# Reading a nanobody interface on a nucleotidyltransferase domain, one mutant at a time

The target was a nucleotidyltransferase domain-containing protein from Micrococcaceae, and the binder was a nanobody. The chemical problem was a mixed surface. A strand offered both side chains and open backbone, greasy patches lay on either side of it, and charged residues of both signs were scattered between them. A binder had to bury the grease without leaving the charges unanswered.

Every structure and every binding effect described here was computed; nothing was measured in the laboratory.

Target sequence: MIQAAKGTDLFIEFLSQRIGLWPLSPLQVTLFGSAARGDMGNRSDIDLLFIIPDGASDDLYERIADLAVEAYGLTGNDVRPMTYEAAEVHVAPIFDSITSEGIHVYGDEGWLRRRLAGKTAA

Starting nanobody: EVKLVESGGGLVQPGGSLRLSCAASGSIDEIYMQGWYRQTPGKQRDLVADILDDGITVYGDSVKGRFTISRDNTKNTVYLQMNSLKPEDTAVYYCYGQSSNGIRYWGQGTQVTVSS

Folding the sequences together gives this model.
């Protein structure tokens, strides 16, 4: 129990520190899916939402890919970035699930929630 | 490396229908998400729809209920059924794919024009 929670915290810290070195930052990075529900030690995929600035260069996409490869090497589990540019984010059941169950990794923790609320208020 | 080829665009009257196809080839085992974006001149690309490898879908607000995305895994092809088309749907429609490590691939685009 303590070791599993410490392992998850260390992994999130690893991701956050690596992303923090990038010359261009994602707006929000959130762990979701079975890994967010506490299933990181299995053969389950590790799902990461990346919300990035509009018009992001190929360099940012390549850094996300490199991070996924590095994280696979660390964990032994496939790491799958689900990447959206800010304007591409719309109301959908998957984003509601991420807002409610996701674990914050990097950036603006409230970005997704505010974006979705803005769409329903409009 | 993934290659995407879209087809099915054209001119249609308001209220009409079109079906777009996007065939993927190359390193297709890496594809996690496929879908469609559209762009009108002077505007940013808008997400139309995408579908994940487990069947989860996301639709843009303006197309919900009118467009349906589907995937035929045996042909590595994604379809966009566009019903009840409006002049506002006029755009260049781009197929895209996103690999399991987050790299995006784009088709060349196909024009859809909704006009009487």

Numbering runs sequentially along each chain, so it does not follow antibody schemes.

In the starting model, the nanobody's CDR3 lay against target residues Ala65, Tyr61 and Thr83. CDR1 covered the strand at Arg80 to Met82, and CDR2 reached Tyr84, Ala92 and Ile94. Binder Asp53 paired with target Arg80, binder Asp61 with target Lys119, and binder Arg104 with target Glu88.

## 1. N101L

The first mutant carried one mutation in CDR3, N101L. The model said it strengthened the interface with the target, and it became the new parent. Asn101 had rested on target Ala65. Leu101 kept that contact and added Val69, while binder Gln98 gained side-chain hydrogen bonds to Thr83, one to its backbone. A likely reason is that a nonpolar side chain suits the nonpolar Ala65 and Val69 better than an amide does.

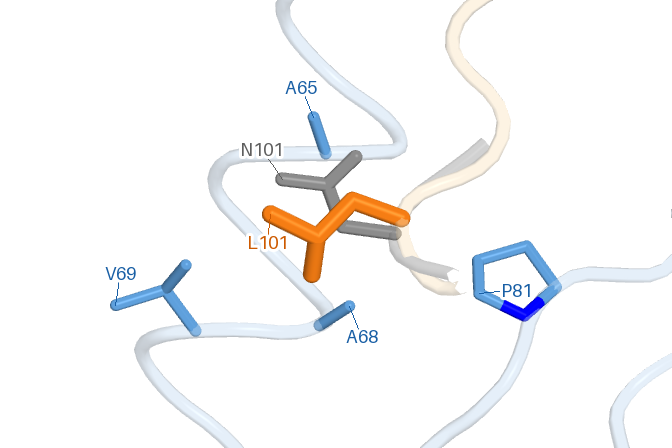
Close-up of N101L, with the old side chain in gray, the new one in orange and target residues, including Ala65 and Val69, in blue. In every panel, a dashed line is a polar contact in that particular model; the text counts only contacts that most of the models share.

## 2. Y32F and V58I

This mutant paired Y32F in CDR1 with V58I in CDR2. Together they made a worse binder, by prediction, and the parent stayed. Tyr32 had hydrogen-bonded to target Asp47 and lain against Arg80 and Met82. Phe32 lost the hydrogen bond but kept both neighbors and added Pro81. At position 58, contact with Ala92 held while Phe95 was exchanged for Ile94. Binder Asp61 also lost its contact with His90. The contacts don't settle which change mattered.

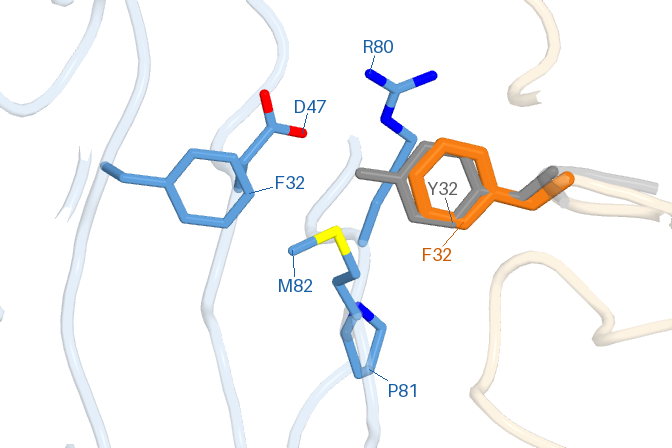
Close-up of Y32F beside target residues Asp47, Arg80, Pro81 and Met82.

## 3. V58A and Y96W

Next came V58A in CDR2 with Y96W in CDR3. The expected effect on affinity was strongly detrimental, so the parent was kept. Val58 had packed against target Ala92 and Phe95; Ala58 only grazed Ala92. Residue 96 had no steady target contact before or after. Elsewhere, Leu52 let go of Met82, and Lys64 and Gln98 each lost a hydrogen bond. Alanine was probably too small to fill the greasy patch, though the tryptophan may have contributed.

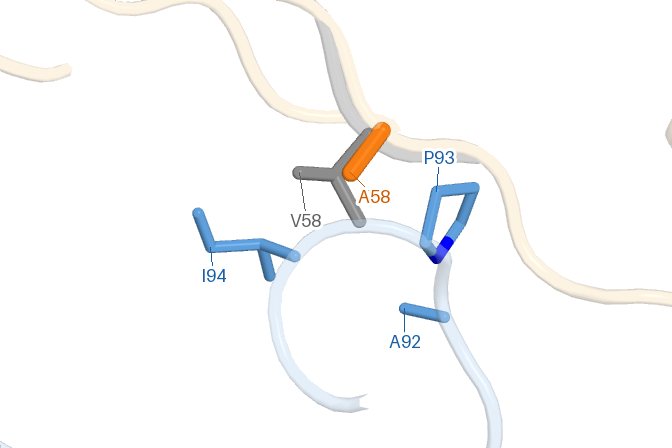
Close-up of V58A near target residues Ala92, Pro93 and Ile94, with the old binder laid onto the new pose.

## 4. T57I and V58L

Two neighbors in CDR2 changed here, T57I and V58L. The model said the pair weakened the interface with the target, and the parent stood. Yet Leu58 kept Ala92 and Phe95 and added Ile94, while residue 57 had no steady contact in either version. The contacts alone don't explain the loss. It was a useful warning that more grease touching grease need not mean a better prediction.

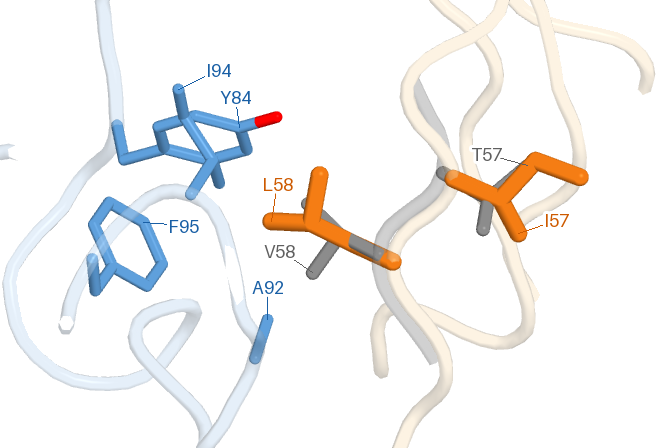
Close-up of V58L and T57I near target residues Tyr84, Ala92, Ile94 and Phe95.

## 5. Q98L and L101H

Both mutations fell in CDR3: Q98L and L101H. The result was a much worse binder, by prediction, and the parent remained. In the parent, Gln98 hydrogen-bonded to Thr83 through its side chain, and Leu101 covered Ala65 and Val69. The mutant gave no reliable pose, so its new contacts can't be read. The chemistry offers a plausible reason: leucine cannot make glutamine's side-chain hydrogen bonds, and histidine is more polar than the patch it would face.

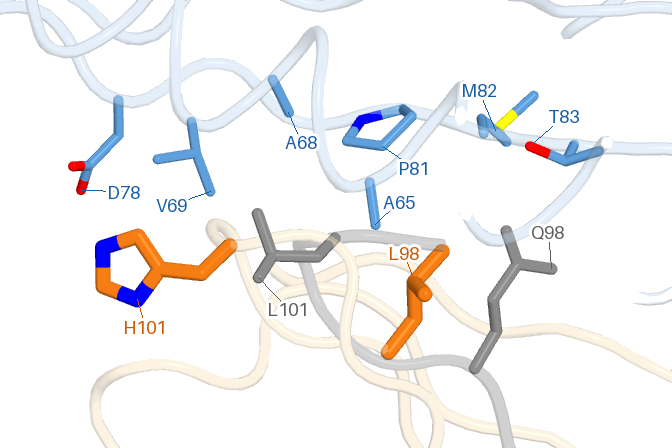
Close-up of L101H and Q98L near target residues Ala65, Val69 and Thr83.

## 6. Y59L and L101F

This mutant joined Y59L, at the edge of CDR2, to L101F in CDR3. The predicted effect on affinity was detrimental, and the parent carried on. Phe101 still touched Val69 but traded Ala65 for Ala68. Tyr59 had only brushed His90 and Val91, and Leu59 kept just a faint touch on His90. Binder Gln98 lost both hydrogen bonds to Thr83, and Leu47 lost His90. The bulkier aromatic ring at 101 may have disturbed its neighbors, but Y59L was never separated from it.

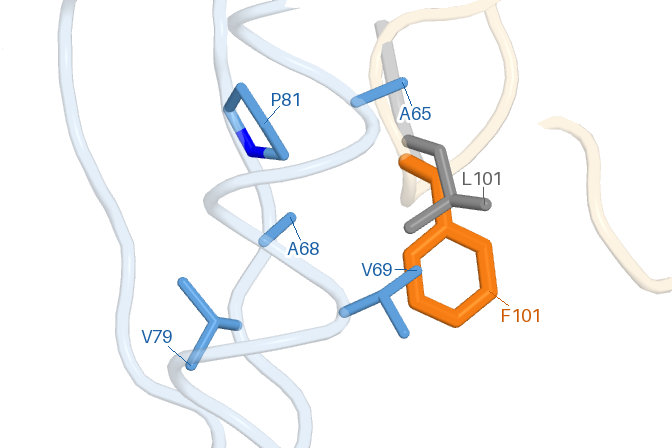
Close-up of L101F near target residues Ala65, Ala68 and Val69.

## 7. Y96S and R104V

Here Y96S and R104V were made together in CDR3. The model said they weakened the interface with the target severely, so the parent was retained. Arg104 had been a busy residue, lying on Tyr61, hydrogen-bonding to the backbone of Thr83 and forming a salt bridge with Glu88. Tyr96 had no steady target contact. The model settled on no dependable arrangement for the mutant. Valine carries neither charge nor hydrogen-bonding groups on its side chain, which probably left Glu88 unanswered.

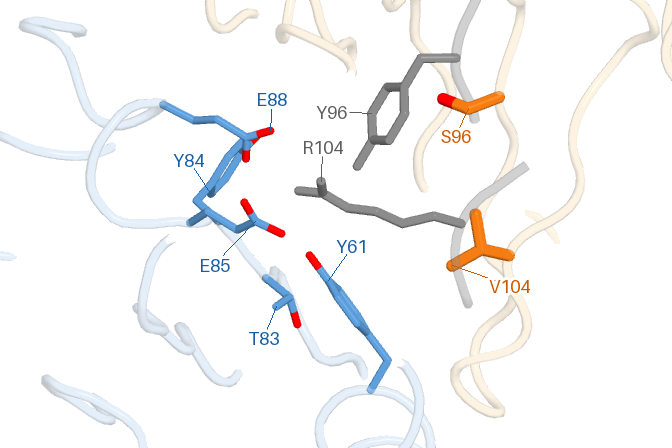
Close-up of R104V and Y96S near target residues Tyr61, Thr83 and Glu88.

## 8. V58I and Q98N

V58I returned, now with Q98N in CDR3. This was a far worse binder, according to the prediction, and the parent was unchanged. Val58 had sat on Ala92 and Phe95, and Gln98 had held Thr83 by hydrogen bonds and packing. No trustworthy pose emerged for the mutant. Asparagine keeps the amide but is shorter than glutamine, so it may not have reached Thr83 as well.

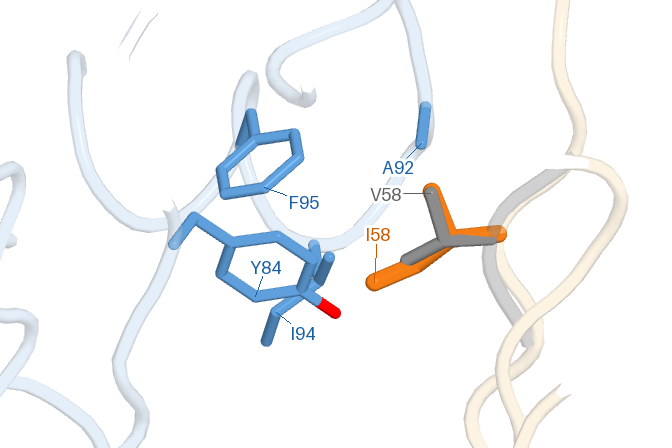
Close-up of V58I near target residues Tyr84, Ala92, Ile94 and Phe95, with the mutant laid onto the earlier design's pose.

## 9. V58I and Q98D

The same V58I was then combined with Q98D. The expected effect on affinity was again heavily detrimental, and the parent held its place. The contacts at stake were those of the previous mutant: Ala92 and Phe95 for residue 58, Thr83 for residue 98. Once more the modelled complex was too uncertain to read. Aspartate is shorter than glutamine and brings a negative charge in place of a neutral amide, a plausible handicap here.

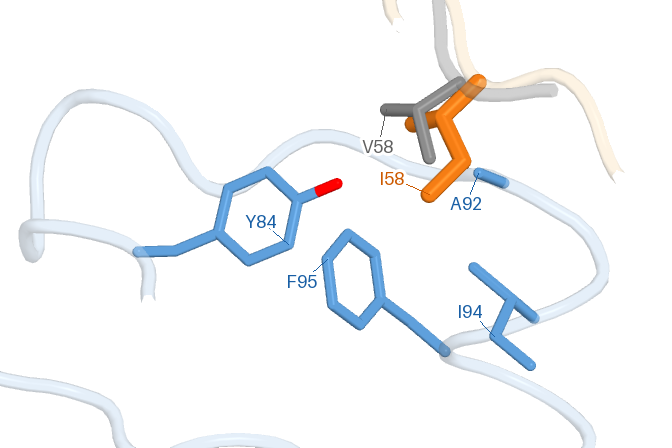
Close-up of V58I near target residues Ala92, Ile94 and Phe95, with the mutant laid onto the earlier design's pose.

## 10. V58L and G102L

V58L also came back, alongside G102L in CDR3. The model said this pair greatly weakened the interface with the target, and the parent was not replaced. Gly102 had lightly touched Tyr61 and Pro81, while Val58 covered Ala92 and Phe95. The mutant's placement was unclear. Putting a large side chain where glycine had none may have crowded the loop, but the pair leaves that unproven.

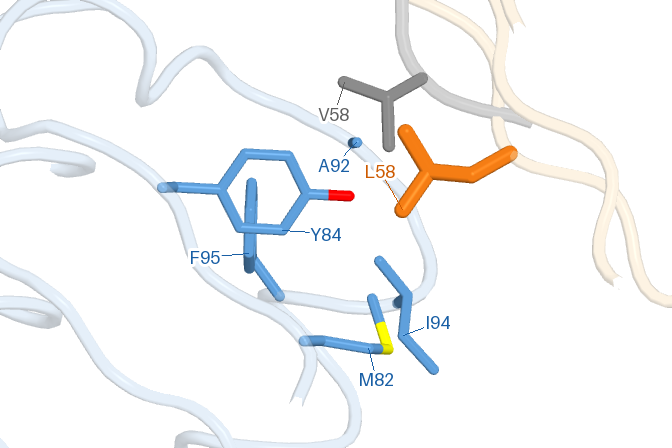
Close-up of V58L near target residues Met82, Tyr84, Ala92 and Phe95.

## 11. R104F

This was a single mutation, R104F in CDR3. It made a far worse binder, by prediction, and the parent stayed. With no partner mutation, the loss could be assigned to position 104. Arg104 had contacted Tyr61, the backbone of Thr83 and the acid Glu88. Phe104 gave no pose worth interpreting. Phenylalanine could in principle stack near a tyrosine, but it cannot answer Glu88's charge, which is the likelier reason for the drop.

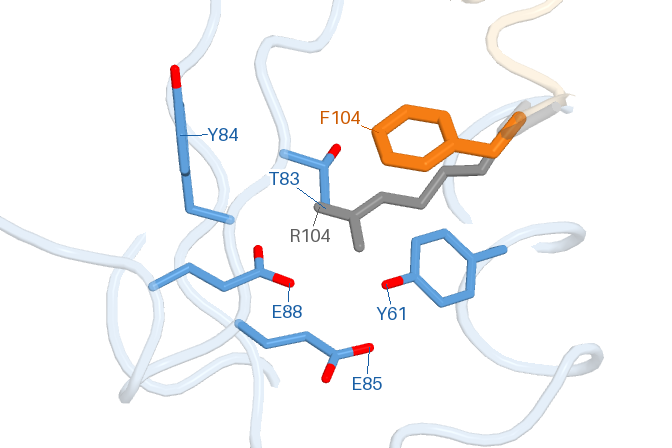
Close-up of R104F near target residues Tyr61, Thr83 and Glu88, with the mutant laid onto the earlier design's pose.

## 12. S100G and R104K

Position 104 changed again, as R104K, together with S100G. The predicted effect on affinity was strongly detrimental, and the parent survived. Lysine keeps the positive charge that could face Glu88, but it lacks arginine's larger hydrogen-bonding group. Ser100 had rested against Arg80, a contact glycine has no side chain to make. The model offered no firm pose, so the blame can't be divided. Still, a positive charge at 104 was evidently not enough to save this pair.

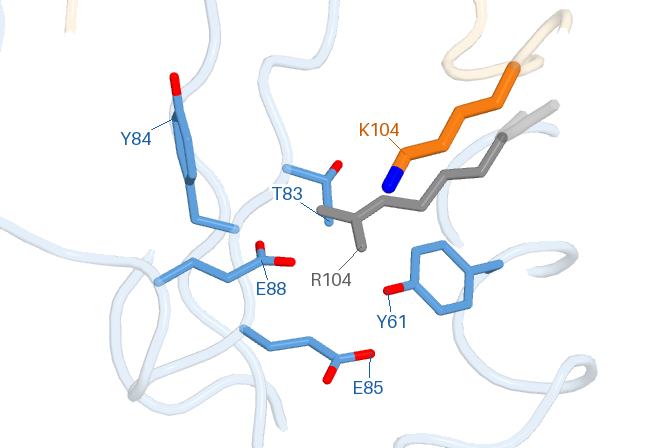
Close-up of R104K near target residues Tyr61, Thr83 and Glu88.

## 13. L52F and S100E

This mutant carried L52F in CDR2 and S100E in CDR3. The model said they weakened the interface with the target by a wide margin, and the parent was kept. Leu52 had packed on Met82, and Ser100 on Arg80. On paper, glutamate near arginine looks attractive. The pose was too uncertain to show whether they met, and the contacts don't reveal which mutation did the harm.

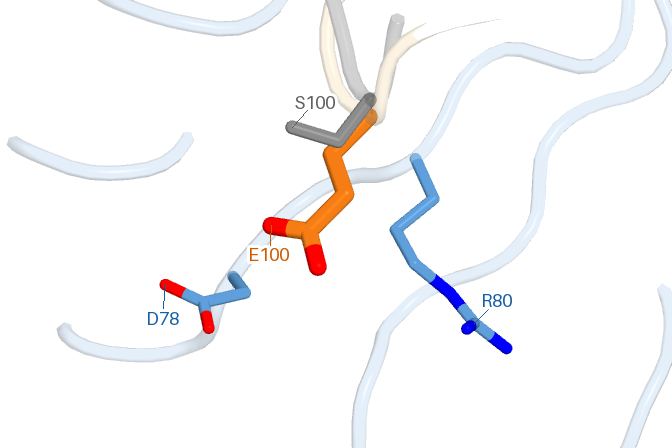
Close-up of S100E near target residues Asp78 and Arg80.

## 14. Y32F and I56D

Y32F reappeared, this time with I56D in CDR2. The pair made a far better binder, by prediction, and became the new parent. Phe32 again gave up the hydrogen bond to Asp47 while staying on Arg80 and Met82. Asp56 still touched Ile94, as Ile56 had, and binder Leu47 lost His90. Nothing in these contacts accounts for so large a gain. Without either mutation alone, the credit belongs to the pair.

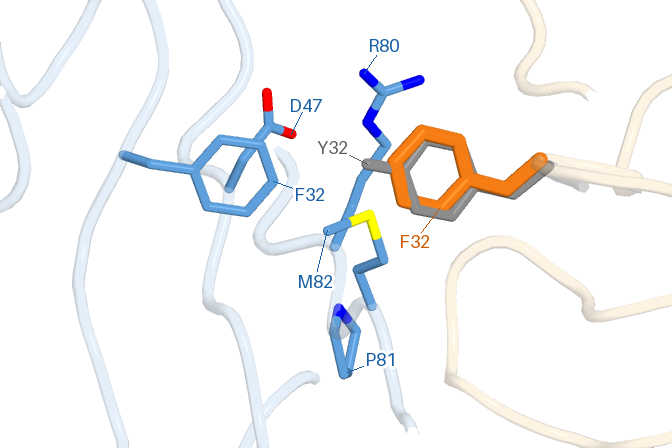
Close-up of Y32F near target residues Asp47, Arg80, Pro81 and Met82.

## 15. V58I

V58I was now tested by itself. Its expected effect on affinity was detrimental, so the parent did not change. Oddly, Ile58 touched more of the target than Val58 had, adding Tyr84 and Ile94 to Ala92 and Phe95. Asp56 lost its contact with Ile94. The contact picture doesn't explain the poorer prediction.

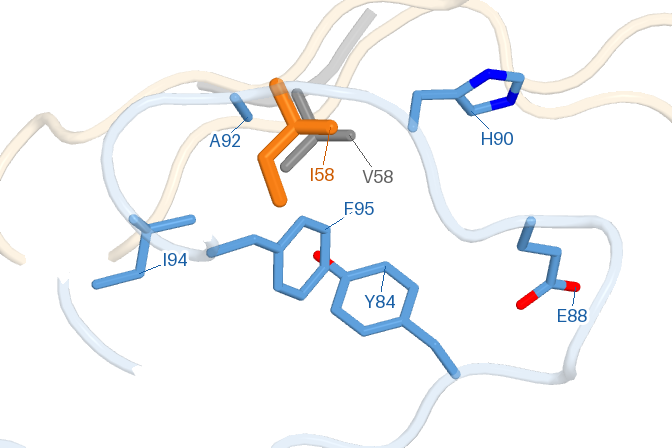
Close-up of V58I near target residues Tyr84, Ala92, Ile94 and Phe95.

## 16. M33L

M33L was a single mutation in CDR1. The model said it left the interface with the target about as strong as before, and the parent was retained. Met33 had leaned on Tyr84; Leu33 leaned on Met82 instead, and neighboring Phe32 picked up Pro81. Both side chains are nonpolar and of similar size, which probably explains the tie.

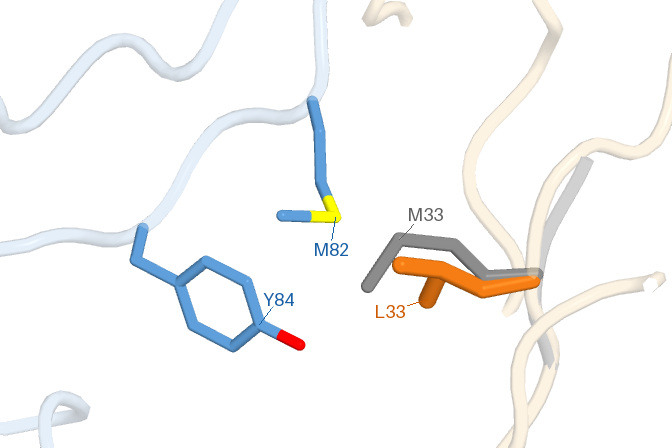
Close-up of M33L near target residues Met82 and Tyr84.

## 17. V58I and S99A

V58I came once more, paired with S99A in CDR3. This was a better binder, by prediction, and it became the new parent. Ile58 again covered Tyr84, Ala92, Ile94 and Phe95. Ser99 had barely met Pro81, and Ala99 had no steady contact. The news was next door: Ser100 hydrogen-bonded to Asp78, and Leu101 reached Tyr72 and formed a backbone-to-backbone hydrogen bond with Val79. Some packing by Leu52, Asp56 and Gln98 was lost. Since V58I alone had done worse, S99A or the combination seems to matter, perhaps through those CDR3 contacts.

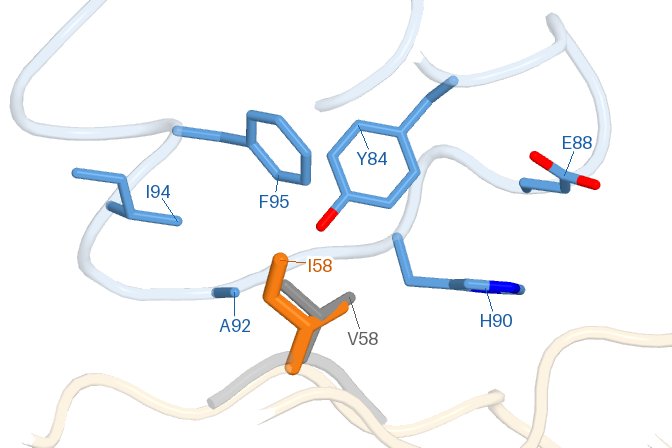
Close-up of V58I near target residues Tyr84, Ala92, Ile94 and Phe95.

## 18. D50L and L52H

The last mutant changed two CDR2 residues, D50L and L52H. The predicted effect on affinity was severely detrimental, and the parent stood. Asp50 had hydrogen-bonded to Tyr84, whereas Leu50 lay against Glu88. Leu52 had packed on Ile94, whereas His52 hydrogen-bonded to Tyr84. Leu47 lost Tyr84, and Ser100 lost its bond to Asp78. A greasy side chain against the charged Glu88 is a poor match, which may be part of the reason.

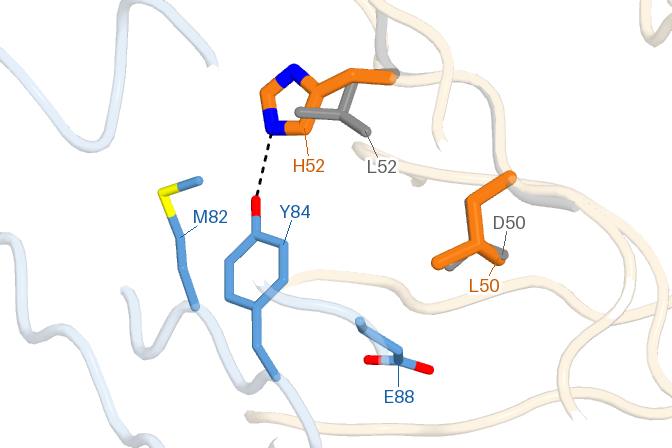
Close-up of L52H and D50L near target residues Met82, Tyr84 and Glu88, with the old binder laid onto the new pose.

## The design that came out on top

The overall best was the mutant with V58I and S99A, which also carried N101L, Y32F and I56D. It was predicted to be far better than the starting nanobody.

Final nanobody: EVKLVESGGGLVQPGGSLRLSCAASGSIDEIFMQGWYRQTPGKQRDLVADILDDGDTIYGDSVKGRFTISRDNTKNTVYLQMNSLKPEDTAVYYCYGQASLGIRYWGQGTQVTVSS

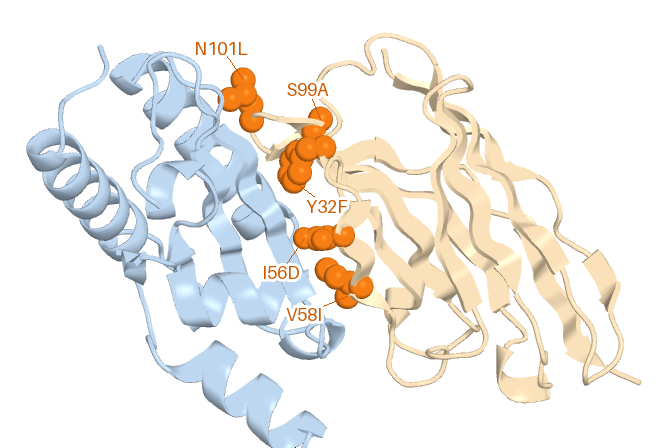
The whole final complex, with the target in pale blue, the binder in pale orange and the side chains that differ from the start as orange spheres.

## What this target wants from a binder

The predictions favor a medium-sized nonpolar side chain at binder position 101, facing Ala65, Ala68, Val69 and Tyr72. Leucine beat asparagine in a clean test; phenylalanine and histidine fared worse, though only in pairs.

They favor keeping arginine at 104, near Tyr61, Thr83 and Glu88. Phenylalanine alone was heavily penalized, and the pairs with valine or lysine also failed. In the final model only the Tyr61 contact remained, so the salt bridge is not the whole story. Glutamine at 98 is favored for hydrogen bonding to Thr83: leucine, asparagine and aspartate all appeared in much worse pairs.

Position 58 wants a branched nonpolar residue over Ala92 and Phe95, but context decides which. Isoleucine lost alone and won beside S99A, while alanine and leucine appeared only in losing pairs. Position 33 accepts methionine or leucine. Phenylalanine at 32 and aspartate at 56 did well together, with their separate shares unknown.

Asp50 with Leu52 is the safer pairing near Tyr84 and Ile94. Asp53 facing Arg80 and Asp61 facing Lys119 are sensible charge matches to preserve, though neither was tested. The predictions advise against stripping Arg104 of its charge, and they give reason for caution about bulk at Gly102 or glutamate at Ser100. Above all, they advise against judging a mutation by its number of contacts alone.